The target was the PapB/FocB family fimbrial expression transcriptional regulator from Escherichia coli.

Target sequence: MAHEQFEALIEISSIHSHKVIPALYDHLVKGISRKEVCQQHGVNAGYLSICIKRLAQVERIVSSLVRFY

Starting minibinder: MSSSFSFRSFLELLSAAVRKIAEEARRGISREQKEEFLELLRLFLDAAEFWEKYAEREELREAIRAFRREAEEALREVERAS

Computed backbone of the complex, before any changes:
Amino acid sequence: MAHEQFEALIEISSIHSHKVIPALYDHLVKGISRKEVCQQHGVNAGYLSICIKRLAQVERIVSSLVRFY
Amino acid sequence: MSSSFSFRSFLELLSAAVRKIAEEARRGISREQKEEFLELLRLFLDAAEFWEKYAEREELREAIRAFRREAEEALREVERAS
Repeated sequence: MAHEQFEALIEISSIHSHKVIPALYDHLVKGISRKEVCQQHGVNAGYLSICIKRLAQVERIVSSLVRFY
Repeated sequence: MSSSFSFRSFLELLSAAVRKIAEEARRGISREQKEEFLELLRLFLDAAEFWEKYAEREELREAIRAFRREAEEALREVERAS
């Protein structure tokens, strides 16, 4: 995932946690494993999974909206 | 401070797409378009259910609920389309 795409998806999402946003960046942009980002950032693995799913849903919806604009 | 404004703008874009889908369904759509619109509306509703569950503020939850109602109505219109 590109840096600019990540920033846009976070801004659209309702994710506000100051700990989870850097963990998501390290995982989705830098490719660091889920286990490692949870350890490094002190983020609950279940919560990280919820946030990853939310970002994936937002990304799919944004992609689907292109046909209307 | 402005992240809820961005999300609301996103919901407005979704609502516009949902209204366009409903309008097309009322005019008649092919079986292929019907299947595509059903899949799209189900994606929107699945996401909205998830967003509502984890929304931090009641005003945001209310906006998501209003979108869900609109999308559910559009889904019924598409299901009726021939």

All structures here were computed, so every effect on binding is a prediction, not a measurement.

The first mutant, Tyr54Leu in the binder's second helix, was predicted to bind more weakly than the starting design. Tyrosine had rested against target Ile50, whereas leucine lay against target Arg54. In this pose, exchanging a nonpolar partner for a charged one may have been a poor trade. The starting design remained the reference, the best design so far and the basis for the next mutant.

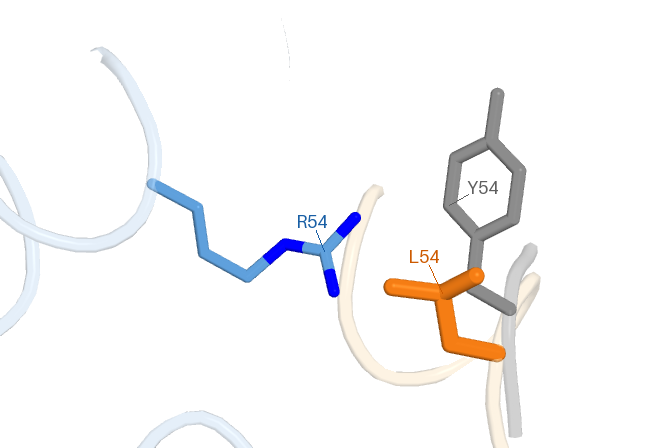
Tyr54Leu near target Arg54, with the old binder overlaid on the new pose, the old side chain gray, the new one orange and the target blue. The close-ups each come from a single predicted structure, whose polar contacts are dashed; a bond that most other predictions lack is treated as absent in the text.

Lys20Ile, in the first helix, left computed binding about the same and was not kept. Both side chains leaned on target Phe68, suggesting that the hydrocarbon stretch of lysine already supplied what isoleucine could offer that ring.

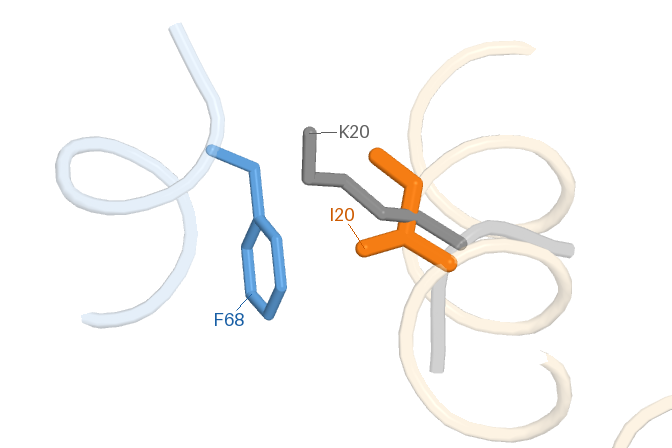
Lys20Ile beside target Phe68.

Leu13Glu, also in the first helix, made little predicted difference. Leucine had covered target Tyr69 and hydrogen-bonded to it through the backbone, while glutamate only grazed it. Those contacts apparently contributed little, and the reference stood.

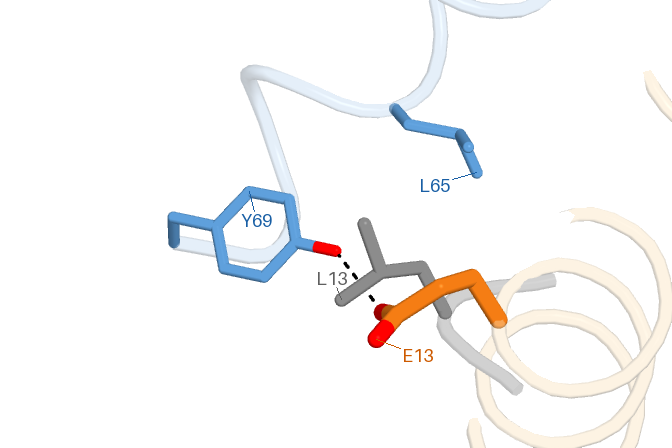
Leu13Glu with target Leu65 and Tyr69.

One turn along, Ala17Gly was expected to hurt. Removing the methyl group cost a contact with target Phe68, and a new backbone hydrogen bond to target Tyr69 did not compensate. Glycine's flexibility may also have destabilized the helix. Alanine stayed.

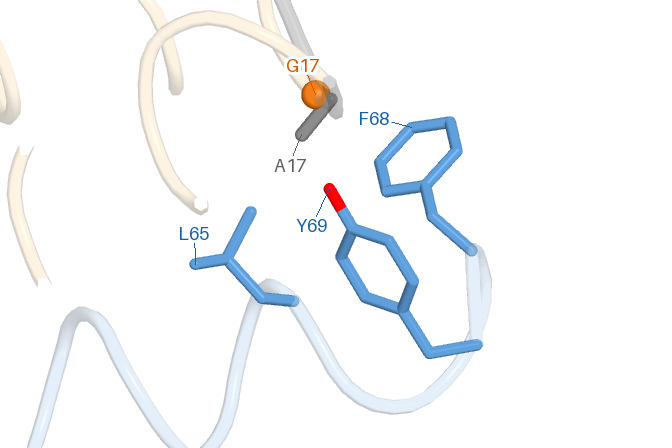
Ala17Gly with target Leu65, Phe68 and Tyr69.

Phe10Ile and Ala16Phe, made together in the first helix, gave a predicted loss and were dropped. Binder Phe10 had nestled among target Ile12, Val58, Ile61 and Val62, while binder Ala16 had scarcely reached target Tyr69. The mutant could not be placed reliably on the target, so its contacts were unknown. Removing a large ring from that hydrophobic patch was a plausible cause, but neither mutation was tested alone.

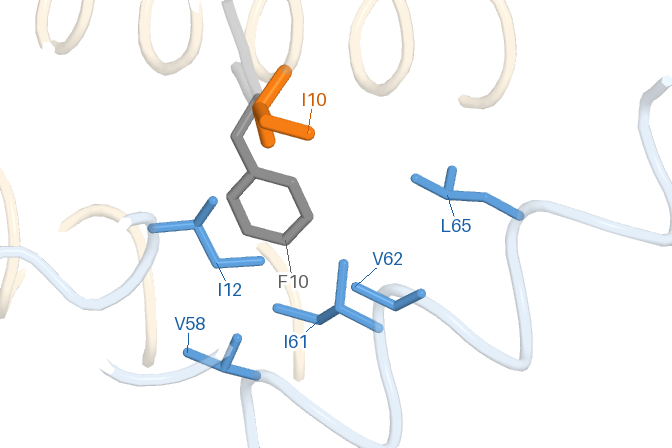
Phe10Ile with target Ile12, Val58, Ile61, Val62 and Leu65.

Phe7Leu, in the first helix, produced a large predicted gain and became the reference. Its own contacts did not explain this, since both side chains merely brushed the region around target Ile12. Elsewhere, binder Phe10 reached target Leu65, binder Phe50 moved from target Ile50 to Val58, and binder Lys20 hydrogen-bonded to the backbone of target Phe68, although binder Ser6 and Trp51 lost packing contacts. The smaller side chain perhaps let the helices settle differently against the target.

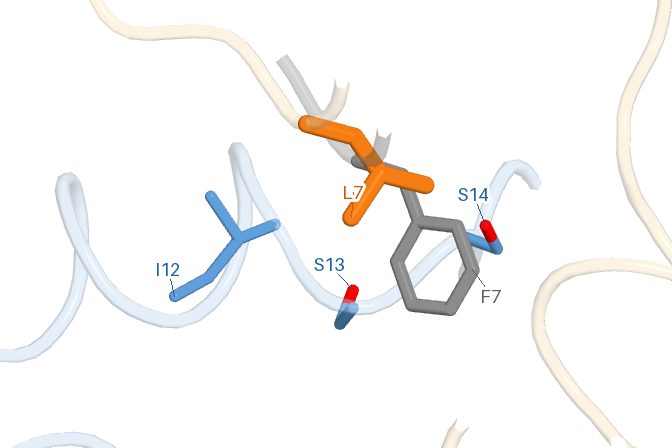
Phe7Leu near target Ile12, Ser13 and Ser14.

Computed binding held steady with Phe5Tyr, early in the same helix. The ring stayed against target Ala8 and exchanged target Ile12 for Glu11. The added hydroxyl seemed tolerable beside this more polar partner, but the mutation was not carried forward.

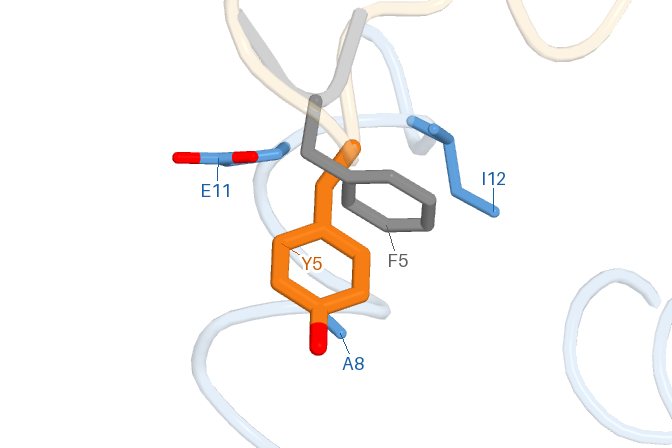
Phe5Tyr with target Ala8, Glu11 and Ile12.

Next door, Ser6Thr was predicted to be neutral and was set aside. Both small hydroxyl-bearing residues made only glancing contact with target Ile12, so the extra methyl group probably had nothing to bury itself against.

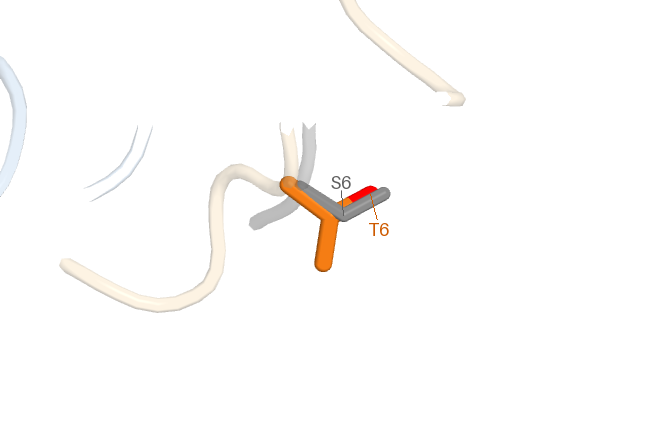
Ser6Thr, with no target residue close enough to be drawn.

Glu39Asp, in the second helix, had no appreciable predicted effect. Glutamate had formed a salt bridge with target Arg60, and the shorter aspartate found no lasting partner. Water competes for charged groups, which may explain why the bridge was worth so little. The reference kept glutamate.

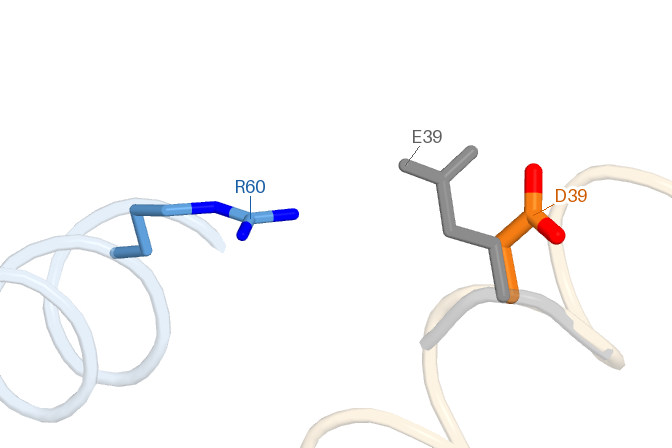
Glu39Asp near target Arg60.

Ala17Met was predicted to weaken binding and was rejected. Where alanine had met only target Phe68, methionine spread across target Ser64, Leu65, Phe68 and Tyr69. However, binder Leu13 no longer lay against target Tyr69, binder Lys20 lost its hydrogen bond to target Phe68, and binder Glu36 lost its salt bridge with target Arg67. The longer side chain seemed to gain contacts at the expense of the surrounding interface.

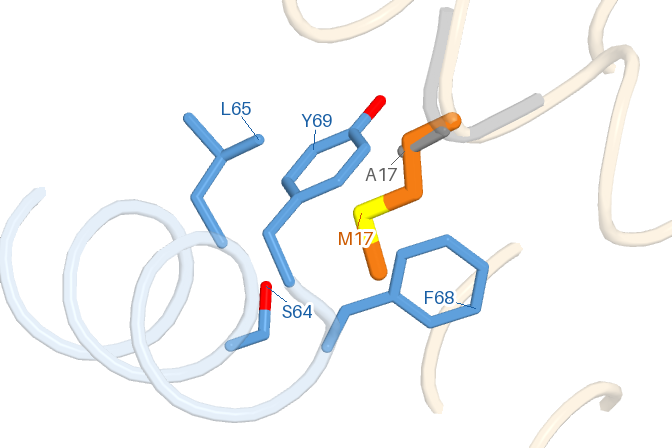
Ala17Met among target Ser64, Leu65, Phe68 and Tyr69.

With Leu7Ile and Ala17Ile together, computed binding went down sharply, and neither was kept. Binder Ile7 made a backbone-to-backbone hydrogen bond with target Ile12, and binder Ile17 touched target Leu65 and Tyr69 in place of Phe68. The hydrogen bonds from binder Leu13 and Lys20 disappeared, and binder Phe10 lost target Leu65. Isoleucine branches close to the backbone and can be awkward in a tightly seated helix, but the loss could not be assigned to either mutation alone.

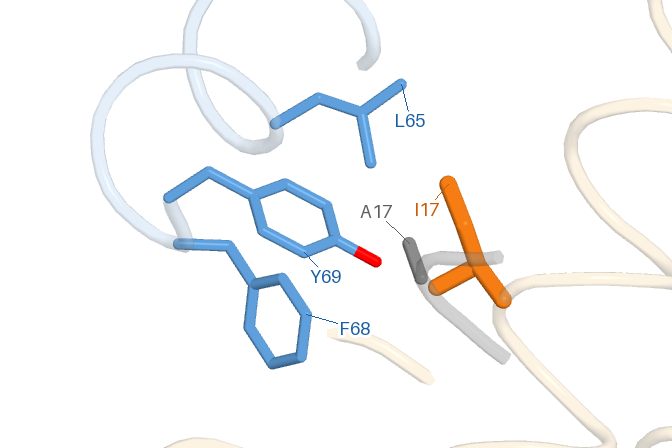
Ala17Ile with target Leu65, Phe68 and Tyr69.

Tyr54His was expected neither to help nor to hurt. In the current reference, tyrosine lay against target Arg54 and hydrogen-bonded through its backbone to target His16. Histidine gave up the packing but preserved the bond, suggesting that this pose did not depend on the tyrosine ring. The reference was unchanged.

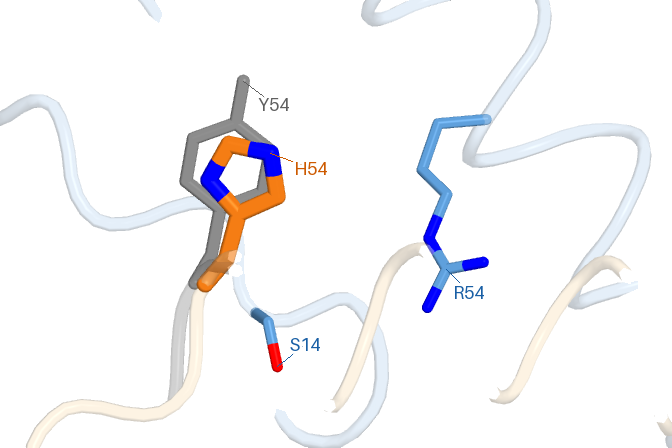
Tyr54His near target Ser14 and Arg54.

A predicted loss followed Leu40Glu in the second helix. Leucine had sat against target Ser64 and Phe68. Glutamate kept the serine contact and formed a salt bridge with target Arg67, but abandoned the ring. Nonpolar cover for target Phe68 was probably worth more than the new charge pair, and leucine was retained.

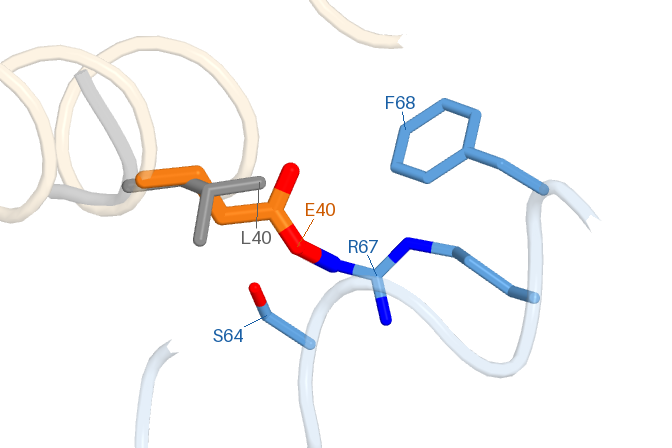
Leu40Glu with target Ser64, Arg67 and Phe68.

Ala47Gln, two turns further along, was predicted to strengthen binding and joined Phe7Leu in the reference. Alanine had hardly reached target Ile61. Glutamine lay against target Val58 and Ile61 and hydrogen-bonded to target Arg54 and Gln57, while binder Asp46 gained a salt bridge to that same arginine. A hydrocarbon stem with an amide tip appeared well suited to an underfilled site where hydrophobic and polar surfaces met.

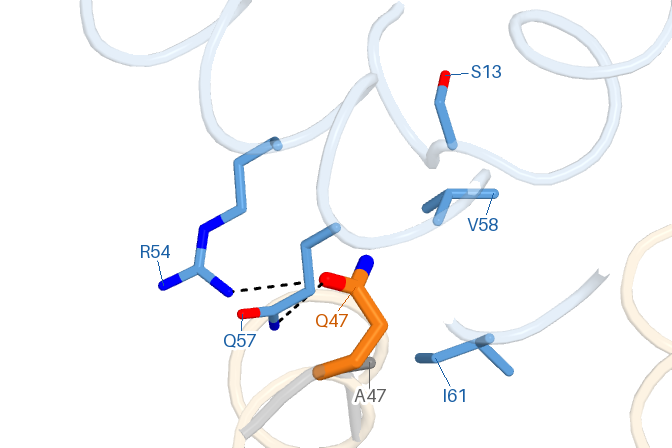
Ala47Gln among target Ser13, Arg54, Gln57, Val58 and Ile61.

The Ala17Leu mutant was predicted to bind more weakly than this new reference and was discarded. Leucine added target Leu65 to the existing Phe68 contact, but binder Leu13 lost its packing with target Tyr69. Binder Lys20 also lost its hydrogen bond to target Phe68, and binder Ile21 left that ring. As with methionine, extra bulk seemed to displace the neighbors. Taken with the glycine result, this pointed to a space best filled by one methyl group.

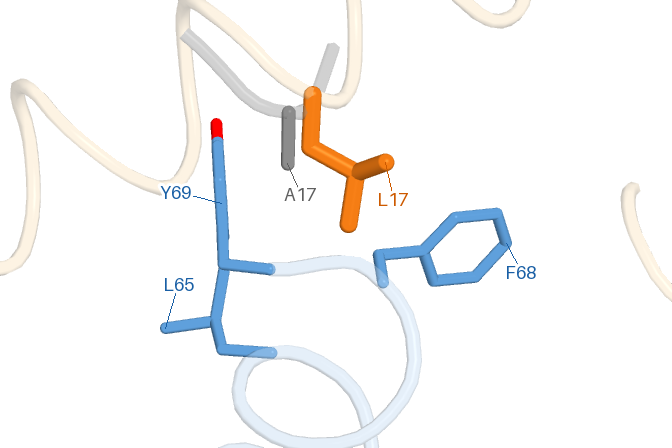
Ala17Leu with target Leu65, Phe68 and Tyr69.

Phe50Asp, in the second helix, left predicted binding essentially unchanged and was not adopted. The ring had rested on target Ser14 and Arg54, and aspartate engaged them through a hydrogen bond and a salt bridge, respectively. Meanwhile, binder Asp46 and Gln47 lost their bonds to that arginine, so the new interactions may simply have replaced old ones.

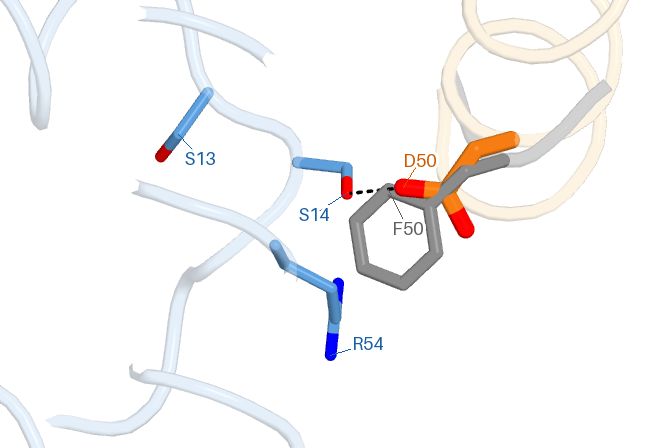
Phe50Asp near target Ser13, Ser14 and Arg54.

At the adjacent position, Trp51Met caused a large predicted loss. Tryptophan had donated a hydrogen bond to the backbone of target Ile12, whereas methionine, with no side-chain donor, only skimmed target Ser14. Binder Phe10 also lost target Val62 and Leu65, and binder Leu40 lost target Ser64. The rigid indole and its bond probably helped align the wider interface. Tryptophan stayed.

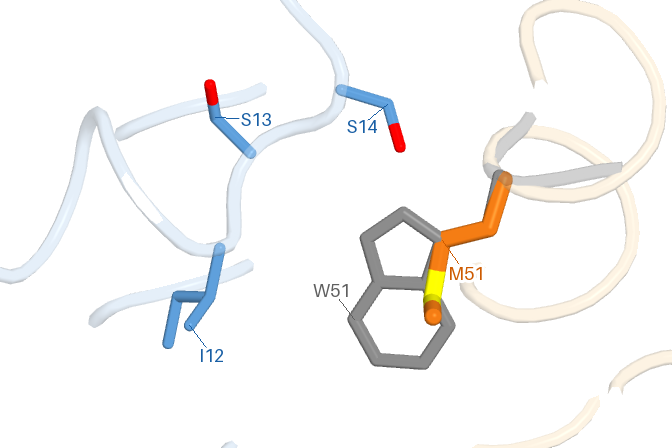
Trp51Met beside target Ile12, Ser13 and Ser14.

When Ser6Lys in the first helix was combined with Tyr54Asn in the second, computed binding went up, and both entered the reference. Serine had made only faint contact with target Ile12, but lysine lay along target Glu11, which binder Ser3 now also touched. Asparagine kept the backbone hydrogen bond to target His16 and added contact with target Ser14. A positive charge near glutamate and a small polar residue beside a polar loop were both plausible contributors, though their effects were not separated.

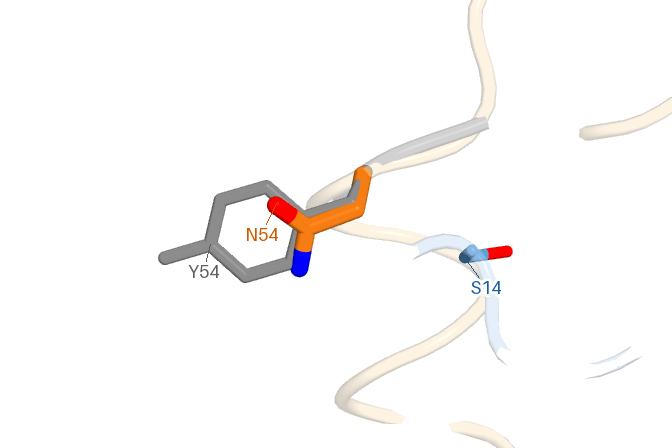
Tyr54Asn beside target Ser14.

This last mutant was the best design overall. It carried Ser6Lys, Phe7Leu, Ala47Gln and Tyr54Asn, and was predicted to bind far more tightly than the start, with a confidently modeled interface.

Final sequence: MSSSFKLRSFLELLSAAVRKIAEEARRGISREQKEEFLELLRLFLDQAEFWEKNAEREELREAIRAFRREAEEALREVERAS

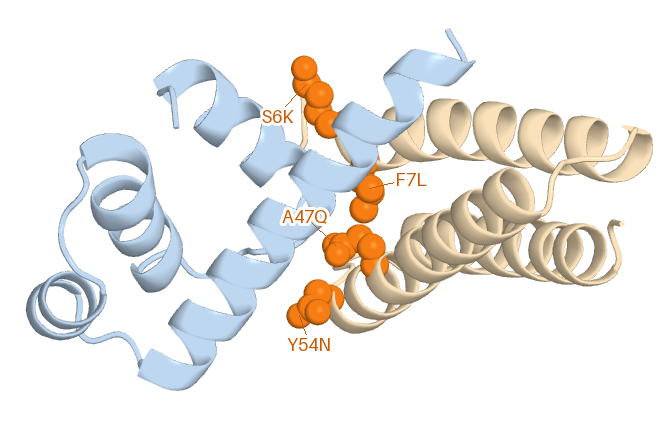
The final complex, with the target pale blue, the binder pale orange and the side chains that differ from the start as orange spheres.

Overall, the predictions favored a binder that covered the target's hydrophobic face with closely fitted nonpolar side chains. Binder Phe10, Leu14, Leu43 and Phe44 gathered around target Ile61, while binder Ala17, Ile21 and Leu40 met target Phe68. Among these, single mutations supported alanine at position 17 and leucine over glutamate at 40. At the edge of the interface, binder position 7 did much better with leucine than with phenylalanine.

Around that core, the predictions favored binder Trp51 bonded to the backbone of target Ile12, and binder Gln47 reaching target Arg54 and Gln57. Binder Lys6 and Asn54 were favored as a pair, while positions 5, 13, 20, 39 and 50 each tolerated the one substitution tried. Within the binder, the predictions argued against glycine or bulk at 17, an acid at 40, methionine at 51 and, in the starting pose, leucine at 54, as well as the pairs Phe10Ile with Ala16Phe and Leu7Ile with Ala17Ile.